Nanobody variants against a plant Enhancer of rudimentary homolog

The target, Enhancer of rudimentary homolog from Mesangiospermae: MAGRHTIILMQPSQNRASRTFMDYNSINHALDGICGLYERKIRDINPMVPNITYDISDLYNFIDGLADISALVFDHSIQAFLPYDRQWIKQKLFQHLKKLSQR

The starting nanobody (VHH): QVQLVESGGGLVQPGGSLRLSCAASGFTLSDYYMTWVRQAPGKGPEWIADISPLLISLRDDSTKGRFTISRDNAKNTLYLQMTSLKPEDTALYYCTAAKSRFRLSDDDPEYRGPGTQVTVSS

Co-folded model of the target and the binder:
Amino acid sequence: MAGRHTIILMQPSQNRASRTFMDYNSINHALDGICGLYERKIRDINPMVPNITYDISDLYNFIDGLADISALVFDHSIQAFLPYDRQWIKQKLFQHLKKLSQR
Amino acid sequence: QVQLVESGGGLVQPGGSLRLSCAASGFTLSDYYMTWVRQAPGKGPEWIADISPLLISLRDDSTKGRFTISRDNAKNTLYLQMTSLKPEDTALYYCTAAKSRFRLSDDDPEYRGPGTQVTVSS
Repeated sequence: MAGRHTIILMQPSQNRASRTFMDYNSINHALDGICGLYERKIRDINPMVPNITYDISDLYNFIDGLADISALVFDHSIQAFLPYDRQWIKQKLFQHLKKLSQR
Repeated sequence: QVQLVESGGGLVQPGGSLRLSCAASGFTLSDYYMTWVRQAPGKGPEWIADISPLLISLRDDSTKGRFTISRDNAKNTLYLQMTSLKPEDTALYYCTAAKSRFRLSDDDPEYRGPGTQVTVSS
């Protein structure tokens, strides 16, 4: 059992059959997974472009374009998953990207 | 032996250009998130740019438009092209390799080079 188990619940389109989930060992692995989904999408759309650059606003636009996204994060004190919304996910992405730039 | 070795630093006048290299040996850099970081004397490290295994780069606004990260998988080498250099760009520049972009204090980069000095002086 990994640390803070994190489940990303996602509905990419208005079609409820598009709902899926992704299971991660930690919040940070889940954030990597979300970036990876976006990066795979833009690589798939642009297969002949050798280098693609994006910024956090592009990532936010991707997240905002999903019909729904949320996270379930395991809380050891209550032995249960707590839900977090789209804005929480965006804040976590921003915080961790700024940690890469910390002084 | 696994290592990262940076090169291409030196003394350059303001407005000049440099291309830094980071050569990887003992592992395949294309499987990693590769990052350029700089550190000026008396300051903390500053992330500049990274490039994913899918050749997708996330940019930082502070050097936007002047610095470009790239990689040559055949040479197992990472590059940083720097243009329009300014005195405030003076720092030790080093590269790191990691399996994930979001590295926390408990997920240190797997590999880190010793760095190459860039000095921008009029």

The site combined a target strand, Ile52 to Asp55, and the loop before it with helical surface that included Asp32, Glu39, Arg43, His96 and Leu97. The binder approached mainly through CDR2 and CDR3. Numbering is sequential along each chain, with no antibody scheme, and every substitution was in the binder. All structures and binding effects here were computed, not measured in a laboratory.

1. Introduced into the starting design, Leu54 to Glu, Leu55 to Ile and Leu58 to Phe produced a predicted gain in binding. In CDR2, Glu54 kept the backbone hydrogen bond to target Arg43, while Ile55 added its own and rested against target Asn51. Phe58 covered target Tyr54, Asp55 and Leu97, as leucine had. The binder shifted, its Ser57 and Ile69 gaining hydrogen bonds to target Asn51 as its Ser100 let go of target Asp32. No single substitution could be credited, and all three entered the running best.

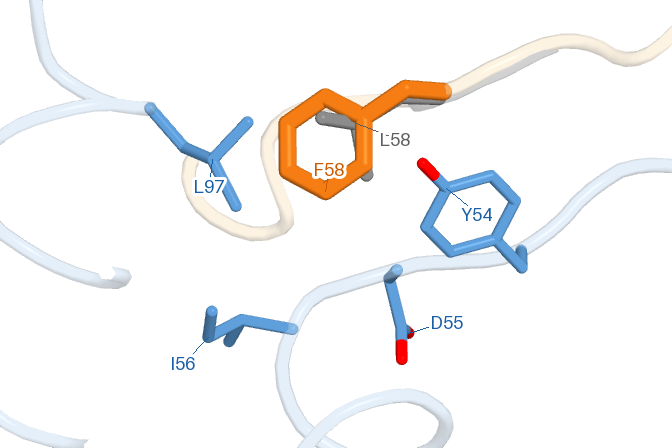
Leu58 to Phe beside target Tyr54, Asp55, Ile56 and Leu97, with the old side chain gray, the new one orange and target residues blue. Here and below, any dashes link polar atoms that lie close in one sampled model; a bond that most other predictions lack is treated as absent in the text.

2. As far as predicted binding went, Glu54 to Ala, Arg101 to Tyr and Phe102 to Leu were severely detrimental. In CDR3, Arg101 had formed a salt bridge with target Glu39, and Phe102 had lain against target Asp32, His96, Leu97 and Lys99. The candidate could not be placed reliably, perhaps because both the charge and the broad phenyl ring were gone.

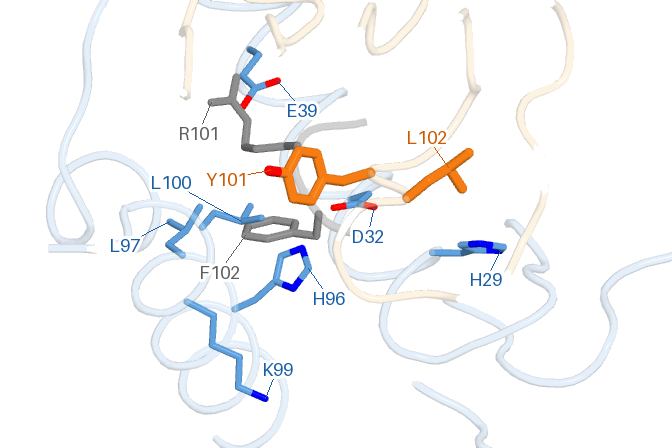
Arg101 to Tyr and Phe102 to Leu, with target residues including Asp32, Glu39, His96 and Leu97.

3. Predicted binding by the Asp50 to Tyr, Phe102 to Asn and Leu104 to Ser variant trailed that of the running best. Asp50 had paired with target Lys99, and Leu104 had touched target Asn28 and His29. No dependable arrangement emerged, but losing a salt bridge and making two hydrophobic contact residues small and polar were plausible costs.

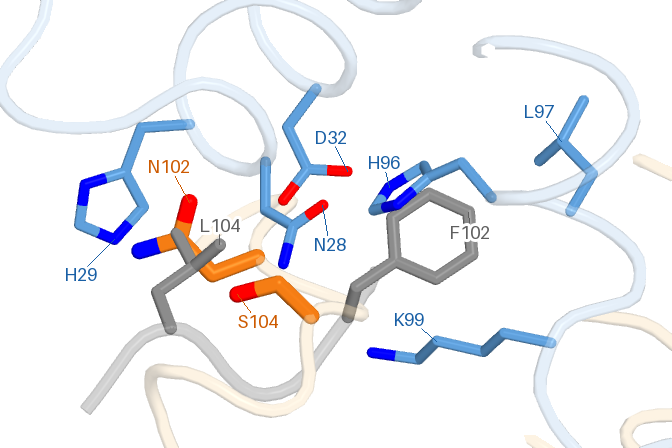
Phe102 to Asn and Leu104 to Ser near target Asn28, His29, Asp32 and His96.

4. Ile51 to Ser greatly weakened predicted binding. This CDR2 residue had only grazed target Asn51, so its contacts did not explain the result, and the candidate's placement was uncertain. Isoleucine here commonly faces the nanobody core and may have supported the loop.

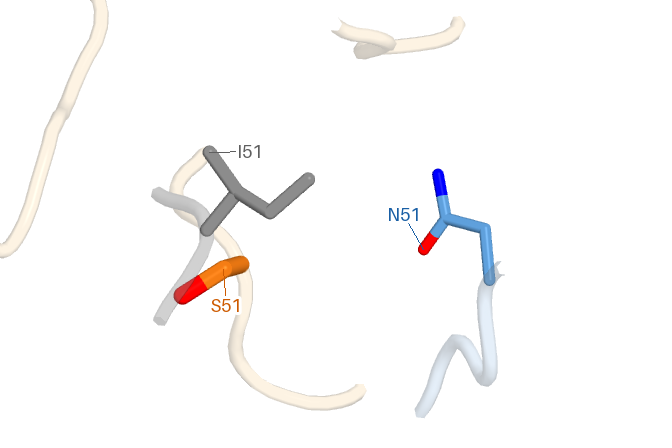
Ile51 to Ser near target Asn51, overlaid on the earlier design's pose.

5. When Ser57 to Ile, Arg101 to Tyr and Pro109 to Ala were modeled, the complex was strongly destabilized. Binder Ser57 had paired its backbone with target Ile52 and Tyr54 and hydrogen-bonded to target Asn51, whereas Pro109 had no lasting contact. The new geometry was unresolved, leaving the missing serine hydroxyl and arginine charge as likely suspects.

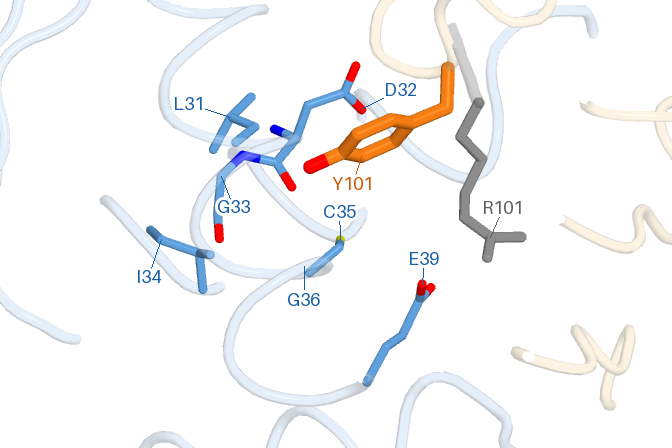
Arg101 to Tyr near target Asp32, Cys35 and Glu39, overlaid on the earlier pose.

6. Consider Phe102 to Val: it hurt predicted binding. With no trustworthy pose, the new contacts were unknown, but this candidate did isolate position 102. Valine is hydrophobic too, so the size or flatness of the ring probably mattered for reaching across target Asp32, His96 and Leu97.

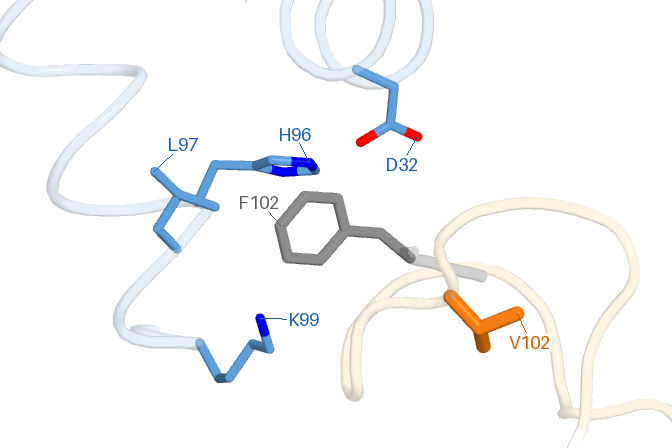
Phe102 to Val beside target Asp32, His96, Leu97 and Lys99.

7. Introduced into the running best, Ile56 to Val produced a predicted loss in binding. Valine still met target Glu39 and Tyr54 and also reached target Ile52. However, the binder moved, its Ser57 and Ile69 lost their hydrogen bonds to target Asn51, and its Ser57 left target Thr53. Removing one carbon apparently altered how the neighboring residues were seated.

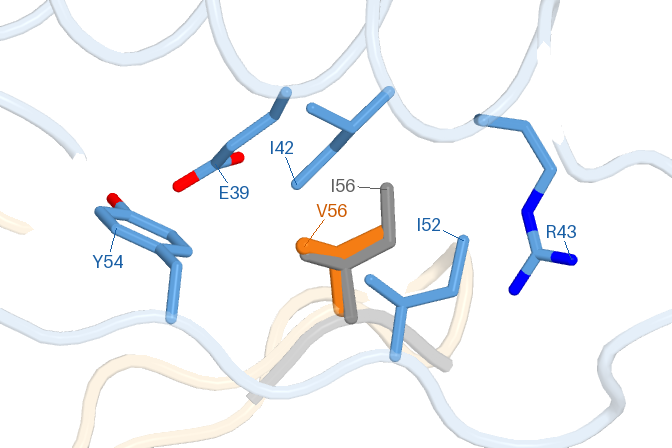
Ile56 to Val among target Glu39, Ile42, Arg43, Ile52 and Tyr54.

8. For predicted binding, Ile56 to Leu, Phe58 to Met and Phe102 to Asn were detrimental. Binder Ile56 and Phe58 had both leaned on target Tyr54, and both phenylalanines on target Leu97. Hydrophobic packing in both loops may have suffered, although the model offered no firm structure to confirm it.

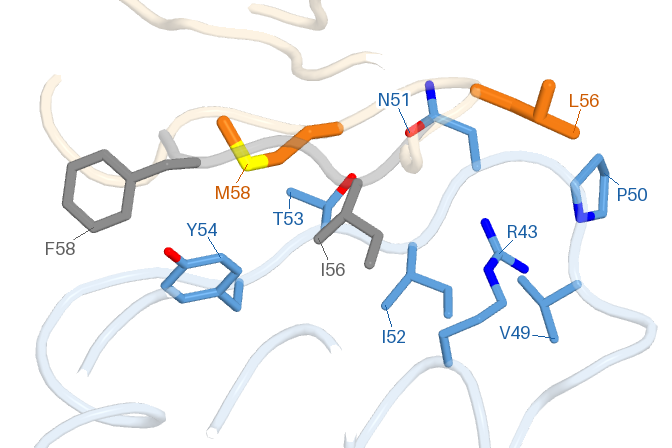
Ile56 to Leu and Phe58 to Met, overlaid on the earlier pose near target Arg43, Ile52 and Tyr54.

9. Computed binding by the Ile55 to Val variant fell behind that of the running best. Valine preserved the backbone hydrogen bonds to target Arg43 and Ile52 and the contact with target Asn51. The contacts therefore did not explain the drop, though a smaller side chain may have buried less surface.

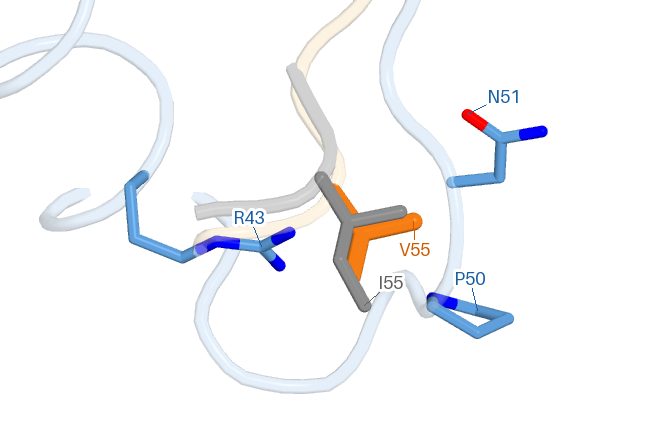
Ile55 to Val beside target Arg43, Pro50 and Asn51.

10. Ile55 to Leu, Ser57 to Thr and Leu104 to Ile strengthened predicted binding. Leu55 gave up the bond to target Arg43 but reached target Pro50. Thr57 kept the strand pairing and hydrogen-bonded to target Thr53 instead of Asn51; threonine retains a hydroxyl and favors strands, which may have suited this spot. In the shifted pose, Ile104 settled among target Asn28, Leu31, Asp32, His96 and Leu97, while binder Phe102 largely withdrew. All three substitutions were carried forward, their separate contributions unknown.

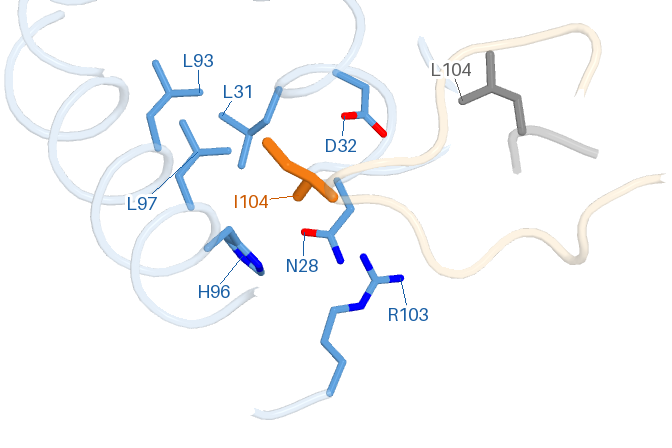
Leu104 to Ile among target Leu31, Asp32, His96 and Leu97, with the old binder laid onto the new pose.

11. Modeling Arg59 to Gly, Phe102 to His and Arg103 to Trp left the complex greatly destabilized. Arg59 had paired its backbone with target Tyr54, and binder Arg103 had formed a salt bridge with target Glu39, while Phe102 made only glancing contact. No clear binding mode remained. Glycine may have loosened the strand, and tryptophan could not supply the lost charge.

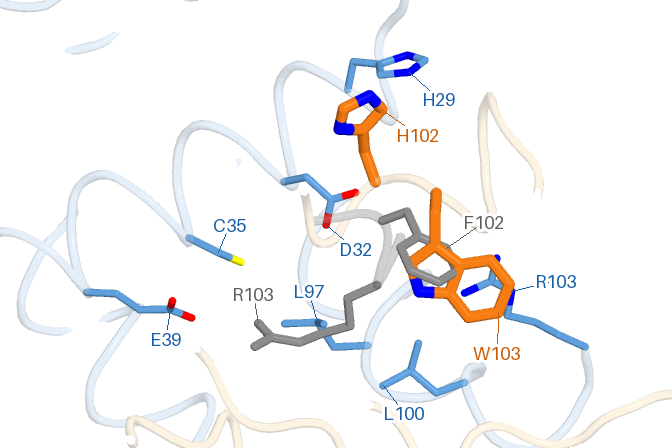
Arg103 to Trp and Phe102 to His near target Asp32, Glu39 and Leu97, overlaid on the earlier pose.

12. Take Ile56 to Leu, Ser105 to His and Asp107 to Leu: they hurt predicted binding badly. Binder Ile56 had nestled against target Glu39, Ile42 and Tyr54. In CDR3, Ser105 and Asp107 had hydrogen-bonded to target Asp32 and His29, respectively. The candidate's position was unclear, but bulky histidine and nonpolar leucine could have disrupted that polar patch.

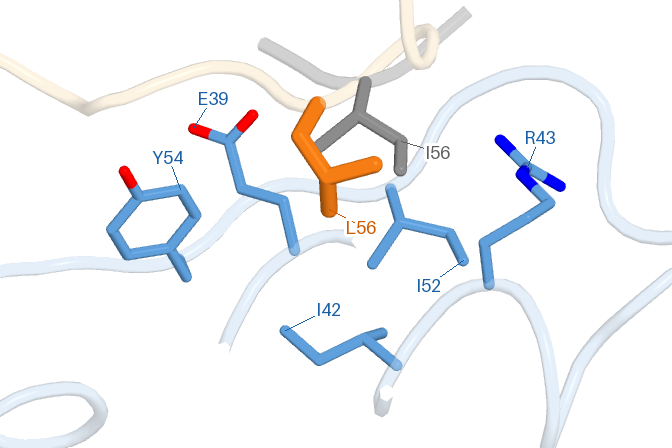
Ile56 to Leu among target Glu39, Ile42, Arg43, Ile52 and Tyr54.

13. Introduced into the running best, Phe58 to His, Phe102 to Lys and Asp107 to Asn produced a large predicted loss in binding. Phe58 had covered a mostly hydrophobic patch that included target Tyr54, Ile56, Leu97 and Leu100. Histidine likely suited it poorly, and asparagine removed a charge beside target His29, though there was no reliable structure to check either idea against.

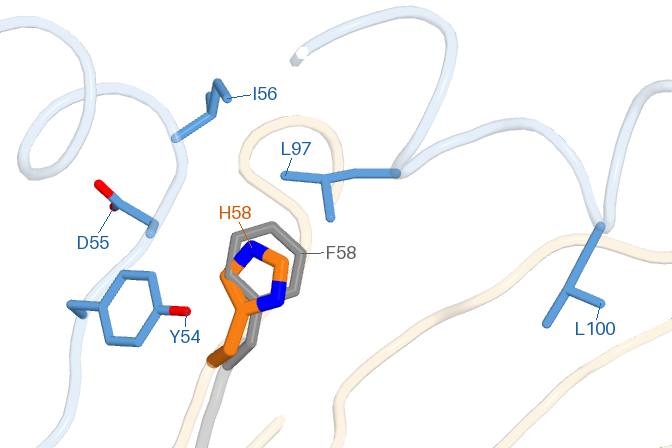
Phe58 to His beside target Tyr54, Asp55, Ile56, Leu97 and Leu100.

14. As far as computed binding went, Ile104 to Leu, Ser105 to Leu and Asp106 to Gly were highly detrimental. Residue 104 left the surface around target Leu31 and Leu97 and met only target Lys99. Leu105 lost serine's hydrogen bonds to target Asp32, and residue 106 went from marginal contact to none that lasted. The binder shifted, and a new salt bridge from its Asp60 to target Lys98 evidently did not make up for the lost CDR3 contacts.

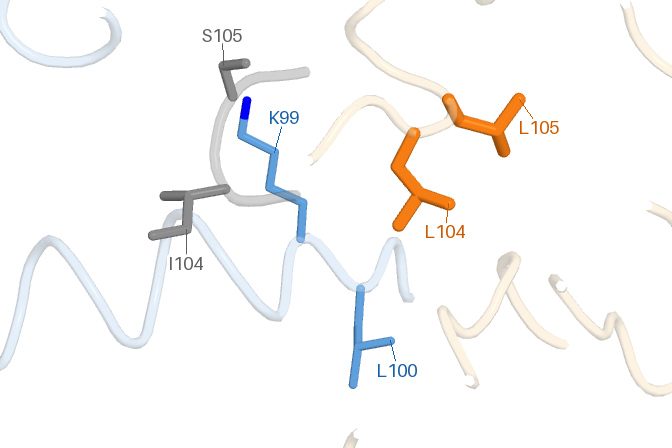
Ile104 to Leu and Ser105 to Leu near target Lys99 and Leu100, with the old binder laid onto the new pose.

15. Predicted binding by the Phe58 to Leu variant surpassed that of the running best, and the substitution was kept. Leucine retained target Tyr54, Asp55, Ile56 and Leu97 while releasing Leu100. As the pose adjusted, binder framework Trp47 moved from target Leu100 onto target Ile56 and Leu97, perhaps because the smaller side chain made room. Phenylalanine's part in the first candidate's gain thus had not made it the best choice here.

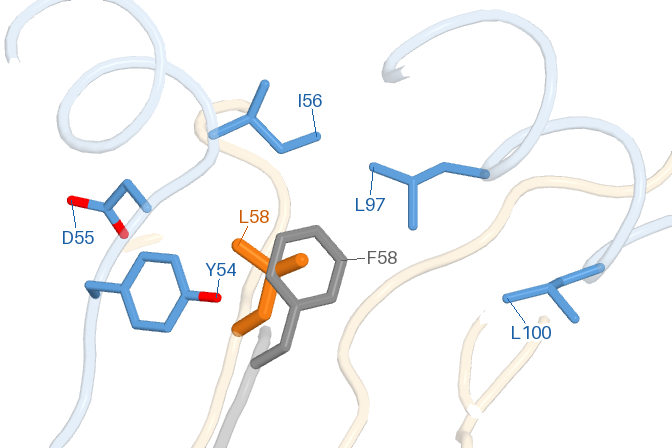
Phe58 to Leu beside target Tyr54, Asp55, Ile56, Leu97 and Leu100.

16. Arg59 to Lys, Ala97 to Trp and Arg101 to Tyr sharply weakened predicted binding. Arg59 and Arg101 had formed salt bridges with target Asp55 and Glu39, respectively, and binder Ala97 had no persistent target contact. The model settled on no convincing complex. Lysine kept one charge, but tyrosine removed the other, and tryptophan may have crowded the base of CDR3.

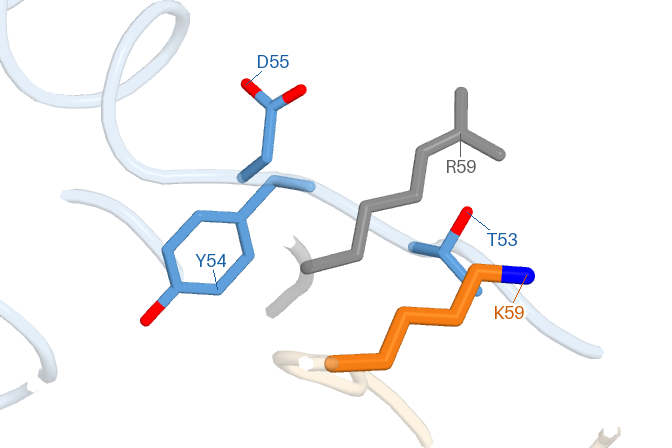
Arg59 to Lys beside target Thr53, Tyr54 and Asp55.

17. When Ile56 to Leu was modeled alone, the complex was destabilized. The side chain stayed against target Glu39 but exchanged target Arg43 and Tyr54 for Ile42 and Ile52. Together with the valine result, this suggested that the position needed both isoleucine's volume and its branching next to the backbone.

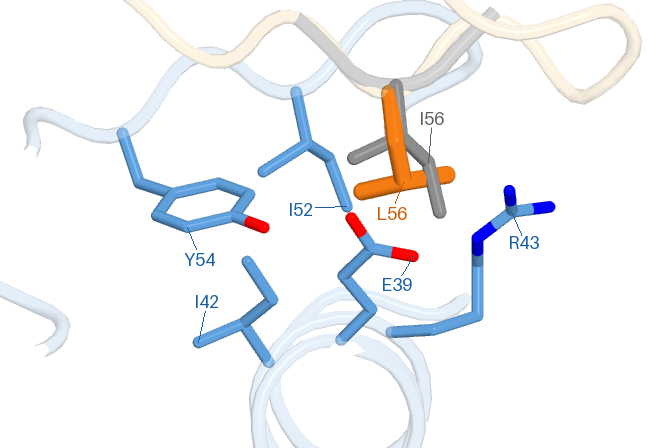
Ile56 to Leu with target Glu39, Ile42, Arg43, Ile52 and Tyr54.

18. Consider Leu55 to Thr, Leu58 to Asp and Arg59 to Gln: they hurt predicted binding severely. All three original residues had lined the target strand or its preceding loop, and the candidate found no well-defined placement. Aspartate would have put a negative charge on a hydrophobic patch next to target Asp55, just as glutamine removed the salt bridge to that residue.

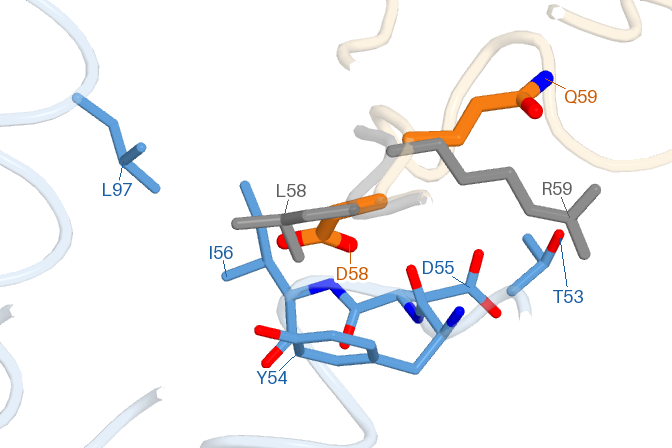
Leu58 to Asp and Arg59 to Gln near target Tyr54, Asp55 and Leu97, overlaid on the earlier pose.

Candidate 15 was the overall best, with predicted binding far better than the start. Since positions 55 and 58 had returned to leucine, its net substitutions were Leu54 to Glu, Ser57 to Thr and Leu104 to Ile.

Its sequence: QVQLVESGGGLVQPGGSLRLSCAASGFTLSDYYMTWVRQAPGKGPEWIADISPELITLRDDSTKGRFTISRDNAKNTLYLQMTSLKPEDTALYYCTAAKSRFRISDDDPEYRGPGTQVTVSS

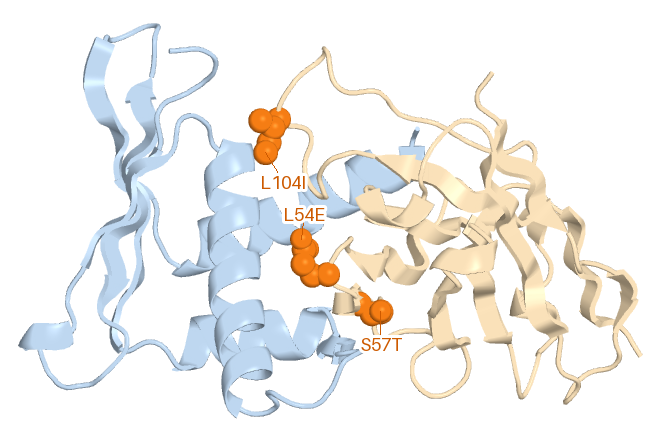
The whole final complex, with the target pale blue, the binder pale orange and side chains that differ from the start as orange spheres.

Against this target, the predictions favored a CDR2 that paired with the exposed strand through the backbones of binder residues 55, 57 and 59. The preferred side chains were a full-sized aliphatic one at 55, isoleucine at 56, a small hydroxyl-bearing one at 57 and leucine at 58, with binder Trp47 sharing the hydrophobic patch. Positive charges complemented the target's acids, binder Arg59 and Lys64 meeting target Asp55 and binder Arg101 meeting target Glu39. In the final CDR3, Phe102 lay among target Leu31, Cys35, Leu93, His96 and Leu97, with Ile104 against target His29, although these roles varied between poses.

Single substitutions argued most directly against serine at binder position 51, valine at 55, 56 or 102, leucine at 56 and, in the later background, phenylalanine at 58. The predictions also disfavored polar residues at 58, removing the interface arginines, and replacing Ser105 or Asp107, but that evidence, like the support for Glu54, Thr57 and Ile104, came only from combined substitutions.